User: The target is a protein-tyrosine-phosphatase from Paramecium.

Target sequence: MSLFSNTNMSHVFTYNSNKLFIGNIRSPTINMRAVLSVIETPISSNTNHFHKQIPATDEVEFKLNRYFDEGADFIHNHLKYGNVLVHCYAGISRSASLVVAYLIKYHNYTTLTAIKFLQKSRPIIEPNDGFIAQLKEYENRGKTVRSYLTKESKQEKQDEIKPYHRPVKSFLSSRMKTLF

Starting binder: MEPPKTRAEYFRLMENSPRNSEGRRRYGLPETPEEFDELMRAFHENARHRNRTGESLAESAARLAAAQ

Modelled complex:
């Protein structure tokens, strides 16, 4: 598998020798035990893998938290036995948020440490601010020291790593370049 | 309709646009799977670049505008 084919799908985590992927709408599903689609548009699936769809939009107001347990459980229950793909349209926000929920629930990550971890494998990962707020609430659910955890920002204010920018030859009209 | 002004608006427009060249061409959206893949490669390249240099999206846009 070449590095160039990985822009649609990224291997972000391994459990029991099985691989967890985050990807976009063009992610290949061959060799997946299970696929979690986090997208409102209907997704056709075949009989070659388990499939669950969460009908989500990438909007700060969308209540994705209603699905965090369900999605995290789907990921964990299948990742024990085979590869799992979690995808949305772009593989940036919705699918990443469900994988963060999984890492919080089953592997004791905080929201921000999970995002930083995933960004090492898929740098474009960036849940929207609504999903981040919902995930922070999710990580605090049931904890007796919630007020101490909301002292928060000291641990999260580590130096921002600033990417070096050089002109990129590829692509897009000039009017779109401010989007990237 | 106005062109998308944010990354989120851009991807939302792509997600909701029919896969035909007319609607996508109007907004500068990818019209083929190959163009979509090219877009994703460029987005990944820019994200890696920003991570290495610490540059914000706003700083990148300003530098790109000044370089024209």
């Amino acid at each position: 598998m070449s590095l160039f084919s990985n822009t649609n799908m990224s291997h972000v985590f391994t459990y029991n020798s099985n691989k967890l992927f985050i990807g976009n709408i063009r992610s290949p599903t061959i060799n997946m035990r299970a696929v979690l689609s986090v997208i409102e548009t209907p997704i056709s699936s075949n009989t070659n893998h388990f499939h669950k769809q969460i009908p989500a939009t990438d909007e700060v107001e969308f209540k994705l938290n209603r699905y965090f347990d369900e999605g995290a459980d789907f990921i964990h229950n299948h990742l024990k036995y085979g590869n799992v793909l979690v995808h949305c349209y772009a593989g940036i926000s919705r699918s990443a948020s469900l994988v963060v929920a999984y890492l919080i629930k089953y592997h004791n990550y905080t929201t921000l440490t999970a995002i930083k971890f995933l960004q090492k494998s898929r740098p474009i990962i960036e849940p929207n601010d609504g999903f981040i707020a919902q995930l922070k609430e999710y990580e605090n659910r049931g904890k007796t020291v919630r007020s101490y955890l909301t002292k928060e920002s000291k641990q999260e204010k580590q130096d921002e790593i600033k990417p070096y920018h050089r002109p990129v030859k590829s692509f897009l009209s000039s009017r779109m370049k401010t989007l990237f | 309709m106005e062109p998308p002004k944010t990354r989120a608006e851009y991807f939302r427009l792509m997600e909701n646009s029919p896969r035909n060249s007319e609607g996508r061409r109007r907004y500068g959206l990818p019209e083929t799977p190959e163009e979509f893949d090219e877009l994703m490669r460029a987005f990944h390249e820019n994200a890696r670049h920003r991570n290495r240099t610490g540059e914000s999206l706003a700083e990148s846009a300003a530098r790109l505008a000044a370089a024209q």

Reply: All structures and binding outcomes here are computed predictions, and none is measured in an assay.

User: After the T53F/R63S/Q68Y mutations, does binding go down?

Reply: Yes, predicted binding drops sharply. Binder T53 has no lasting contact, R63 only grazes target H165 and R166, and Q68 brushes target K177. The model cannot place the variant reliably, and such light contacts don't explain why.

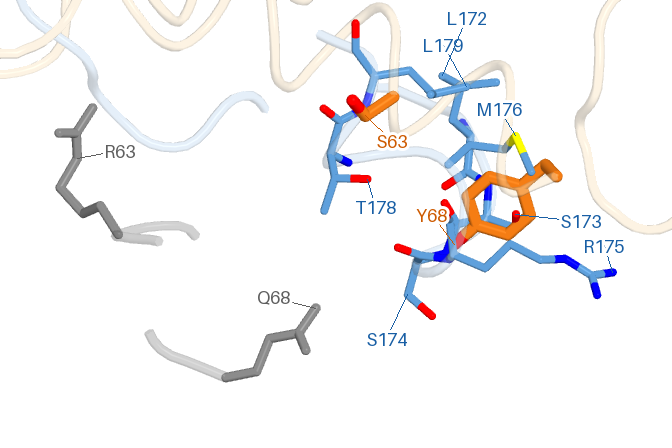
R63S and Q68Y near target L172 to M176, with the binders overlaid, old side chains gray, new ones orange and target residues blue. In every panel, a dashed line is a polar contact in that particular model; the description keeps to bonds found in a majority of the models.

User: Is the E15Y/T53S/R63I version a better binder than the best design so far?

Reply: No, it is predicted to be far poorer. Binder E15 lies against target I39 and Y89 and forms a salt bridge with R94, which tyrosine cannot do. That loss may be why no convincing complex emerges, though the other mutations could contribute.

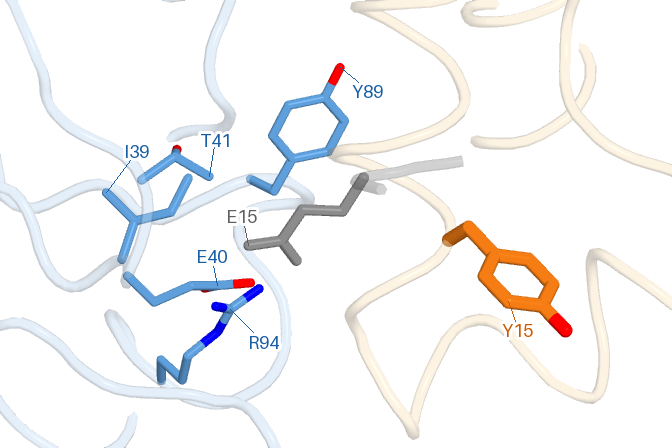
E15Y beside target I39, Y89 and R94.

User: Does binding get worse or better with P4L/H49R/R63A?

Reply: Much worse, the model predicts. Binder P4 rests on target M176 and H49 on target Y164, while R63 is peripheral. Leucine loosens a loop that proline stiffens, and arginine removes a ring next to the tyrosine. Either might matter, but the new arrangement is too uncertain to tell.

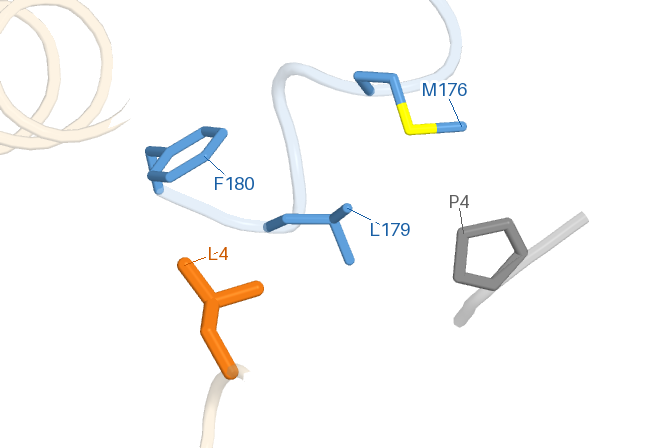
P4L near target M176, L179 and F180, with the binders overlaid.

User: Would Y10F/N51D/R52T outcompete the best design so far?

Reply: No, it is expected to lose badly. Binder Y10 nestles among the hydrophobic target residues M176, L179 and F180, whereas N51 skims target P123 and R52 holds no steady contact. Phenylalanine keeps the ring, so the contacts offer no clear reason why the variant finds no dependable fit.

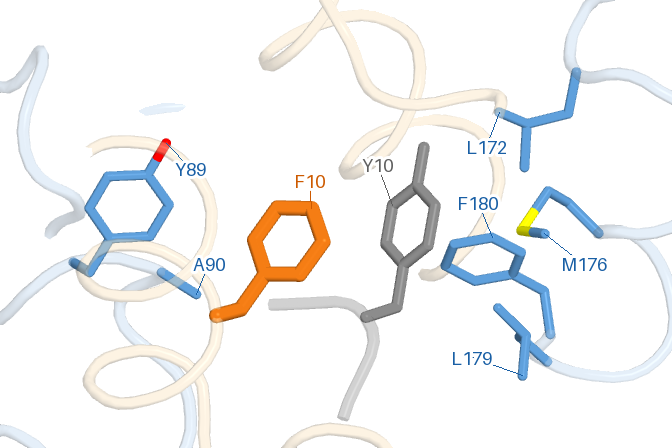
Y10F near target M176, L179 and F180, with the binders overlaid.

User: Would E2R/M14I/E15D help or hurt the interaction?

Reply: Hurt, and heavily, by prediction. Binder E2 has no stable contact, but M14 leans on target Y89 and E15 pairs with target R94. Aspartate keeps the charge but may be too short, and branched isoleucine suits a helix less well than methionine. Without a trustworthy structure, both remain guesses.

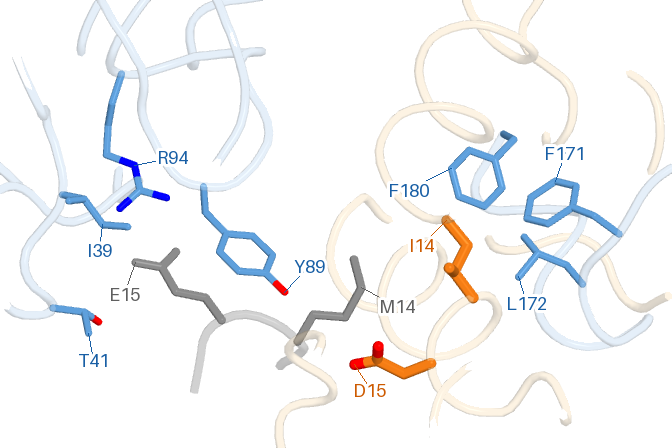
E15D and M14I near target I39, Y89 and R94, with the binders overlaid.

User: True or false: R12E/G28A/R50E makes the binder weaker.

Reply: True, it is modelled as far weaker, with no settled position on the target. Binder R12 sits at the edge of the acidic target pair D58 and E59, which could repel a glutamate. Binder G28 grazes target L172 and R50 lies on target P163, so those mutations may share the blame.

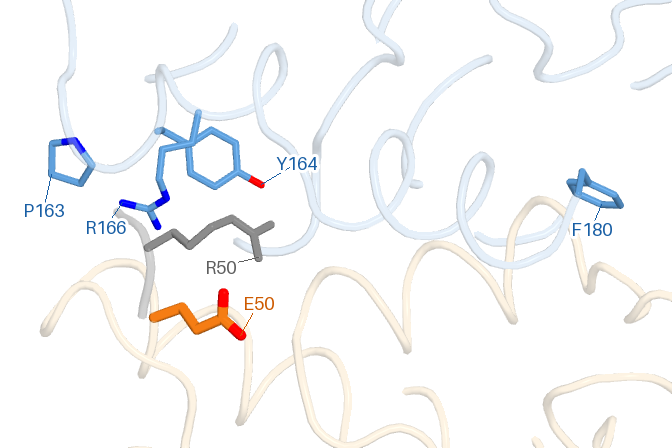
R50E near target P163, Y164 and R166.

User: After T6Y/R50M/L57V, does binding go down?

Reply: Yes, computed binding falls steeply and the placement becomes unreliable. Binder T6 brushes target L179, L57 has no lasting contact, and R50 meets target P163. Methionine, like glutamate, removes the positive charge at 50, but neither is tried alone.

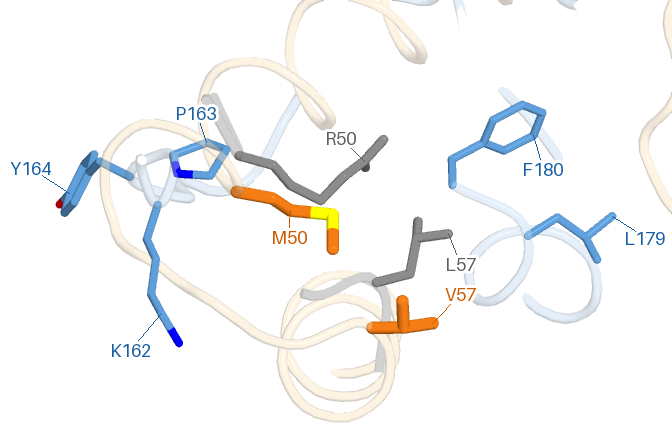
L57V and R50M near target P163 and Y164, with the binders overlaid.

User: Is N51V/R63H/L64T a better binder than the best design so far?

Reply: No, it is predicted to be much poorer, with no clear bound structure. Binder N51 and R63 are marginal to the interface, but L64 presses against target H165 and K177. Threonine offers less hydrophobic surface there, and both it and valine tend to weaken helices, which may contribute.

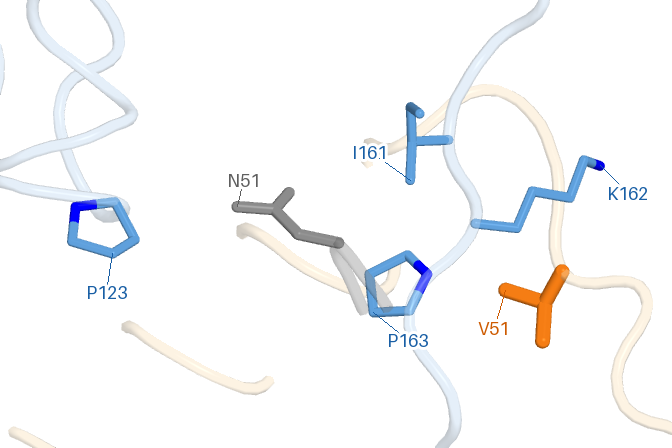
N51V near target P123 and I161 to P163, with the binders overlaid.

User: Does binding get worse or better with K5Y/P33D/A47D?

Reply: Far worse, in the prediction. Binder K5 and P33 only skim target L179 and R26, respectively, while A47 fits against target P123 and I124. Pushing a charge into that nonpolar contact could be why the model finds no firm complex.

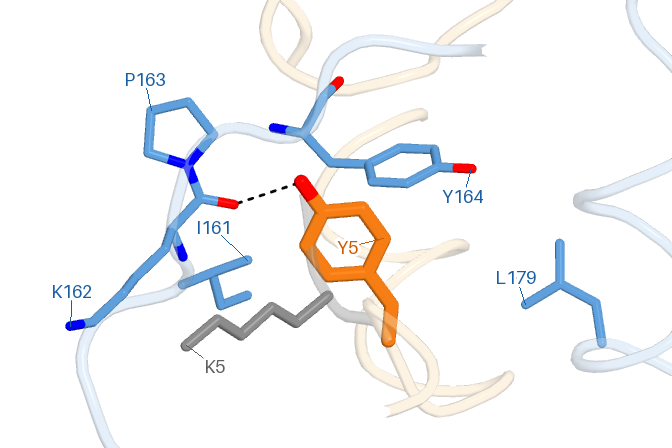
K5Y near target P163, Y164 and L179.

User: Would M40A/A42M/R52V outcompete the best design so far?

Reply: No, it is expected to lose by a wide margin. Binder M40 lightly touches a stretch of target surface including N24, A90 and I124, while A42 and R52 have no steady partners. Alanine could leave a gap and the new methionine could crowd its neighbours, but the variant's placement is too doubtful to show either.

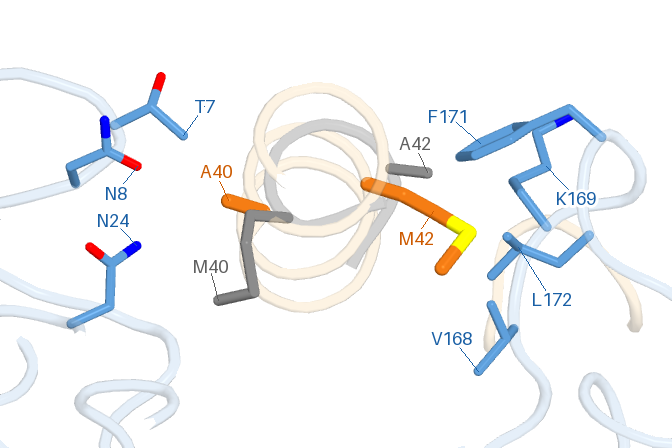
M40A and A42M near target T7, N24, F171 and L172.

User: Would R19G/L39V/H44Q help or hurt the interaction?

Reply: Help. Predicted binding plainly improves, and this becomes the best design so far. Binder position 19 has no steady contact before or after. Binder L39 lies on target F171 and F180, whereas V39 meets M176. Binder H44 hydrogen-bonds to the backbone of target T7 and touches R122 and I124, and Q44 keeps only I124.

The binder also shifts: its M14 backbone gains a hydrogen bond to target Y89, its M40 settles on target A90, and its F11 leaves Y89. The smaller valine may permit a better seating, but no mutation can be credited alone.

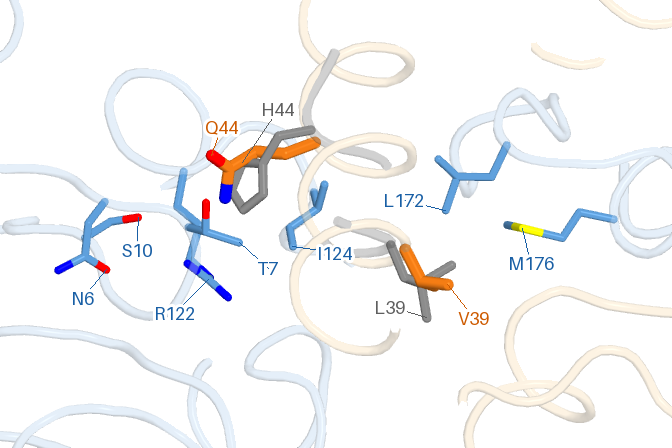
H44Q and L39V near target T7, R122, I124 and M176.

User: True or false: R7S/V39P/R48K makes the binder weaker.

Reply: True, it is predicted to be far weaker, with no credible fit. Binder R7 touches target I92 and forms a salt bridge with E126, which serine cannot keep. Proline probably disrupts the helix where binder V39 meets target M176. Lysine is a milder change for binder R48, which rests on target P123.

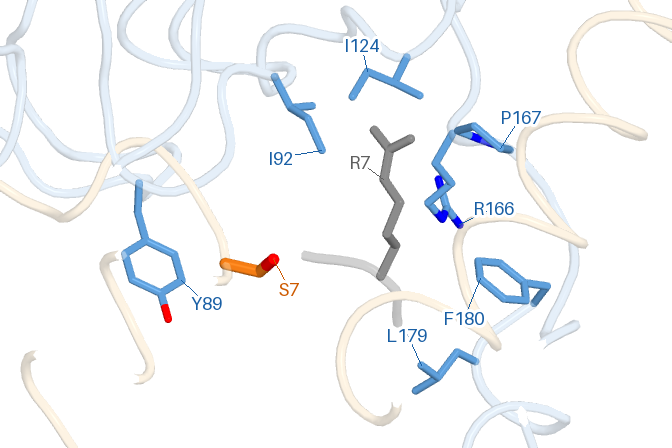
R7S near target I92, L179 and F180, with the binders overlaid.

User: After F11I/P18Q/N51L, does binding go down?

Reply: No, predicted binding rises greatly, making this the best design so far. Binder P18 has no lasting contact, but Q18 lies against target I25, T41 and Y89 and hydrogen-bonds to T41. Binder F11 touches target A90 and I92, and the smaller I11 keeps I92. Position 51 stays peripheral.

The binder moves again. Its R7 gains a hydrogen bond to the backbone of target L179, while its M14 and E15 give up their hold on target Y89. Glutamine's reach and polar tip are an appealing explanation for the gain, though no variant isolates it.

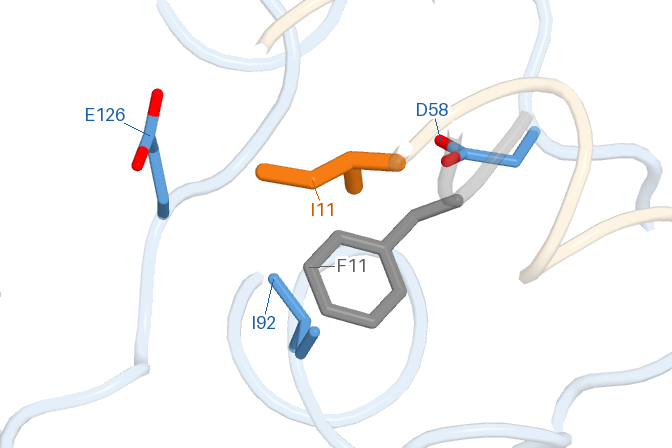
F11I beside target D58, I92 and E126, with the binders overlaid.

User: Is R7E/P30V/R52Q a better binder than the best design so far?

Reply: No, it is computed to be far poorer and cannot be placed with confidence. Binder R7 pairs with target E126 and donates hydrogen bonds to the backbone of L179 and F180. Glutamate, like serine, cannot replace that pairing, and it may repel E126. The mutations also alter binder P30, on target F171, and binder R52, now on target I161.

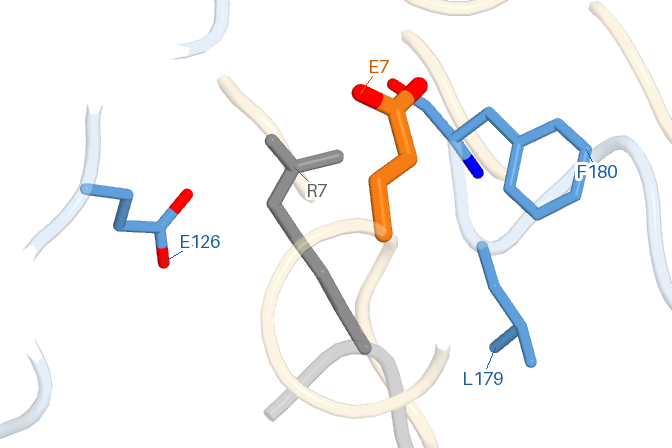
R7E near target E126, L179 and F180, with the binders overlaid.

User: Does binding get worse or better with E15T/E35F/A47I?

Reply: Much worse, as modelled, and no reliable complex forms. Although close to acidic target D58, binder E15 now hydrogen-bonds to the backbone of target A90, I92 and S93 and keeps its salt bridge with R94. Threonine, tyrosine and aspartate each lack glutamate's charge or reach, which may explain their shared outcome. Extra bulk could also hurt at binder E35, against target F171, or at A47, against target P123 and I124.

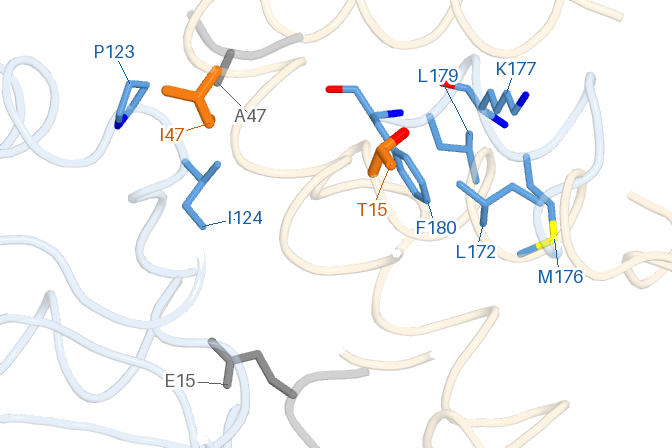
E15T and A47I with target P123, I124, L179 and F180, with the binders overlaid.

User: Would R12H/E35I/Q68E outcompete the best design so far?

Reply: No, it is predicted to lose heavily, with its position left uncertain. Binder R12 now forms a salt bridge with target E59, which the shorter, mostly neutral histidine is unlikely to preserve. Binder E35 lies on target F171 and Q68 on target S174, and their share in the loss is unknown.

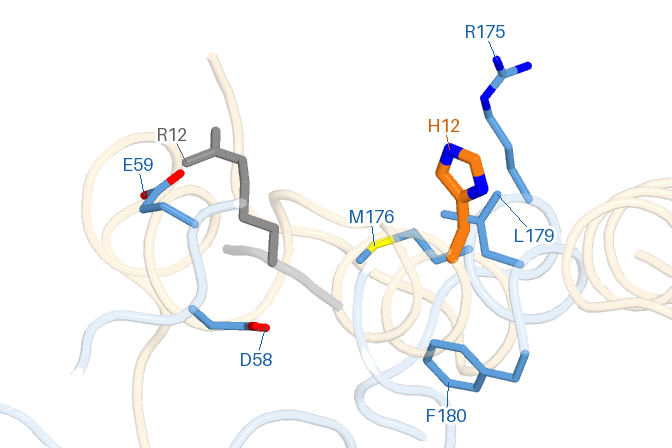
R12H near target D58 and E59, with the binders overlaid.

User: Which design comes out best overall?

Reply: The one carrying R19G/L39V/H44Q and F11I/P18Q/N51L. It has a confidently modelled interface and is predicted to bind far better than the start.

Final binder: MEPPKTRAEYIRLMENSQGNSEGRRRYGLPETPEEFDEVMRAFQENARHRLRTGESLAESAARLAAAQ

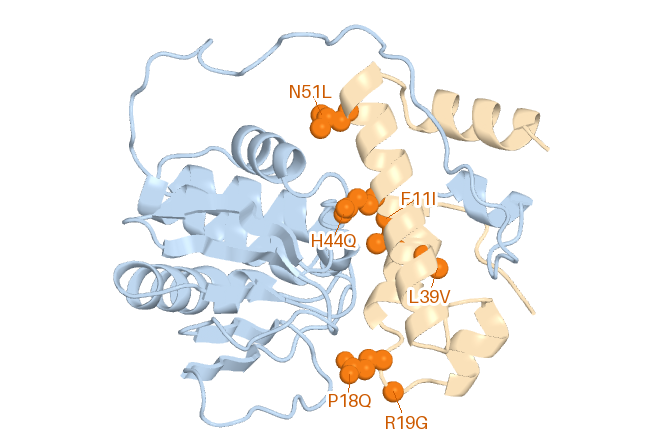
The whole final complex, with the target pale blue, the binder pale orange and side chains that differ from the start as orange spheres.

User: What does this target want from a binder?

Reply: The predictions favor long, charged side chains at several anchors: binder R7 for target E126, R12 for target E59, and E15 for target R94 and the backbone around A90 to S93. Binder D37 adds a salt bridge to target R26, and Q18 offers a neutral hydrogen bond to target T41.

They also favor hydrophobic cover. Binder Y10, V39 and F43 gather around target F180, I11 meets target I92, the ring of F36 meets target Y89, and the small A47 fits target P123 and I124.

They disfavor removing or reversing the anchoring charges, shortening E15, adding bulk or charge at 47, and placing proline within the helix at 39. Since every step combines mutations, these preferences remain inferences.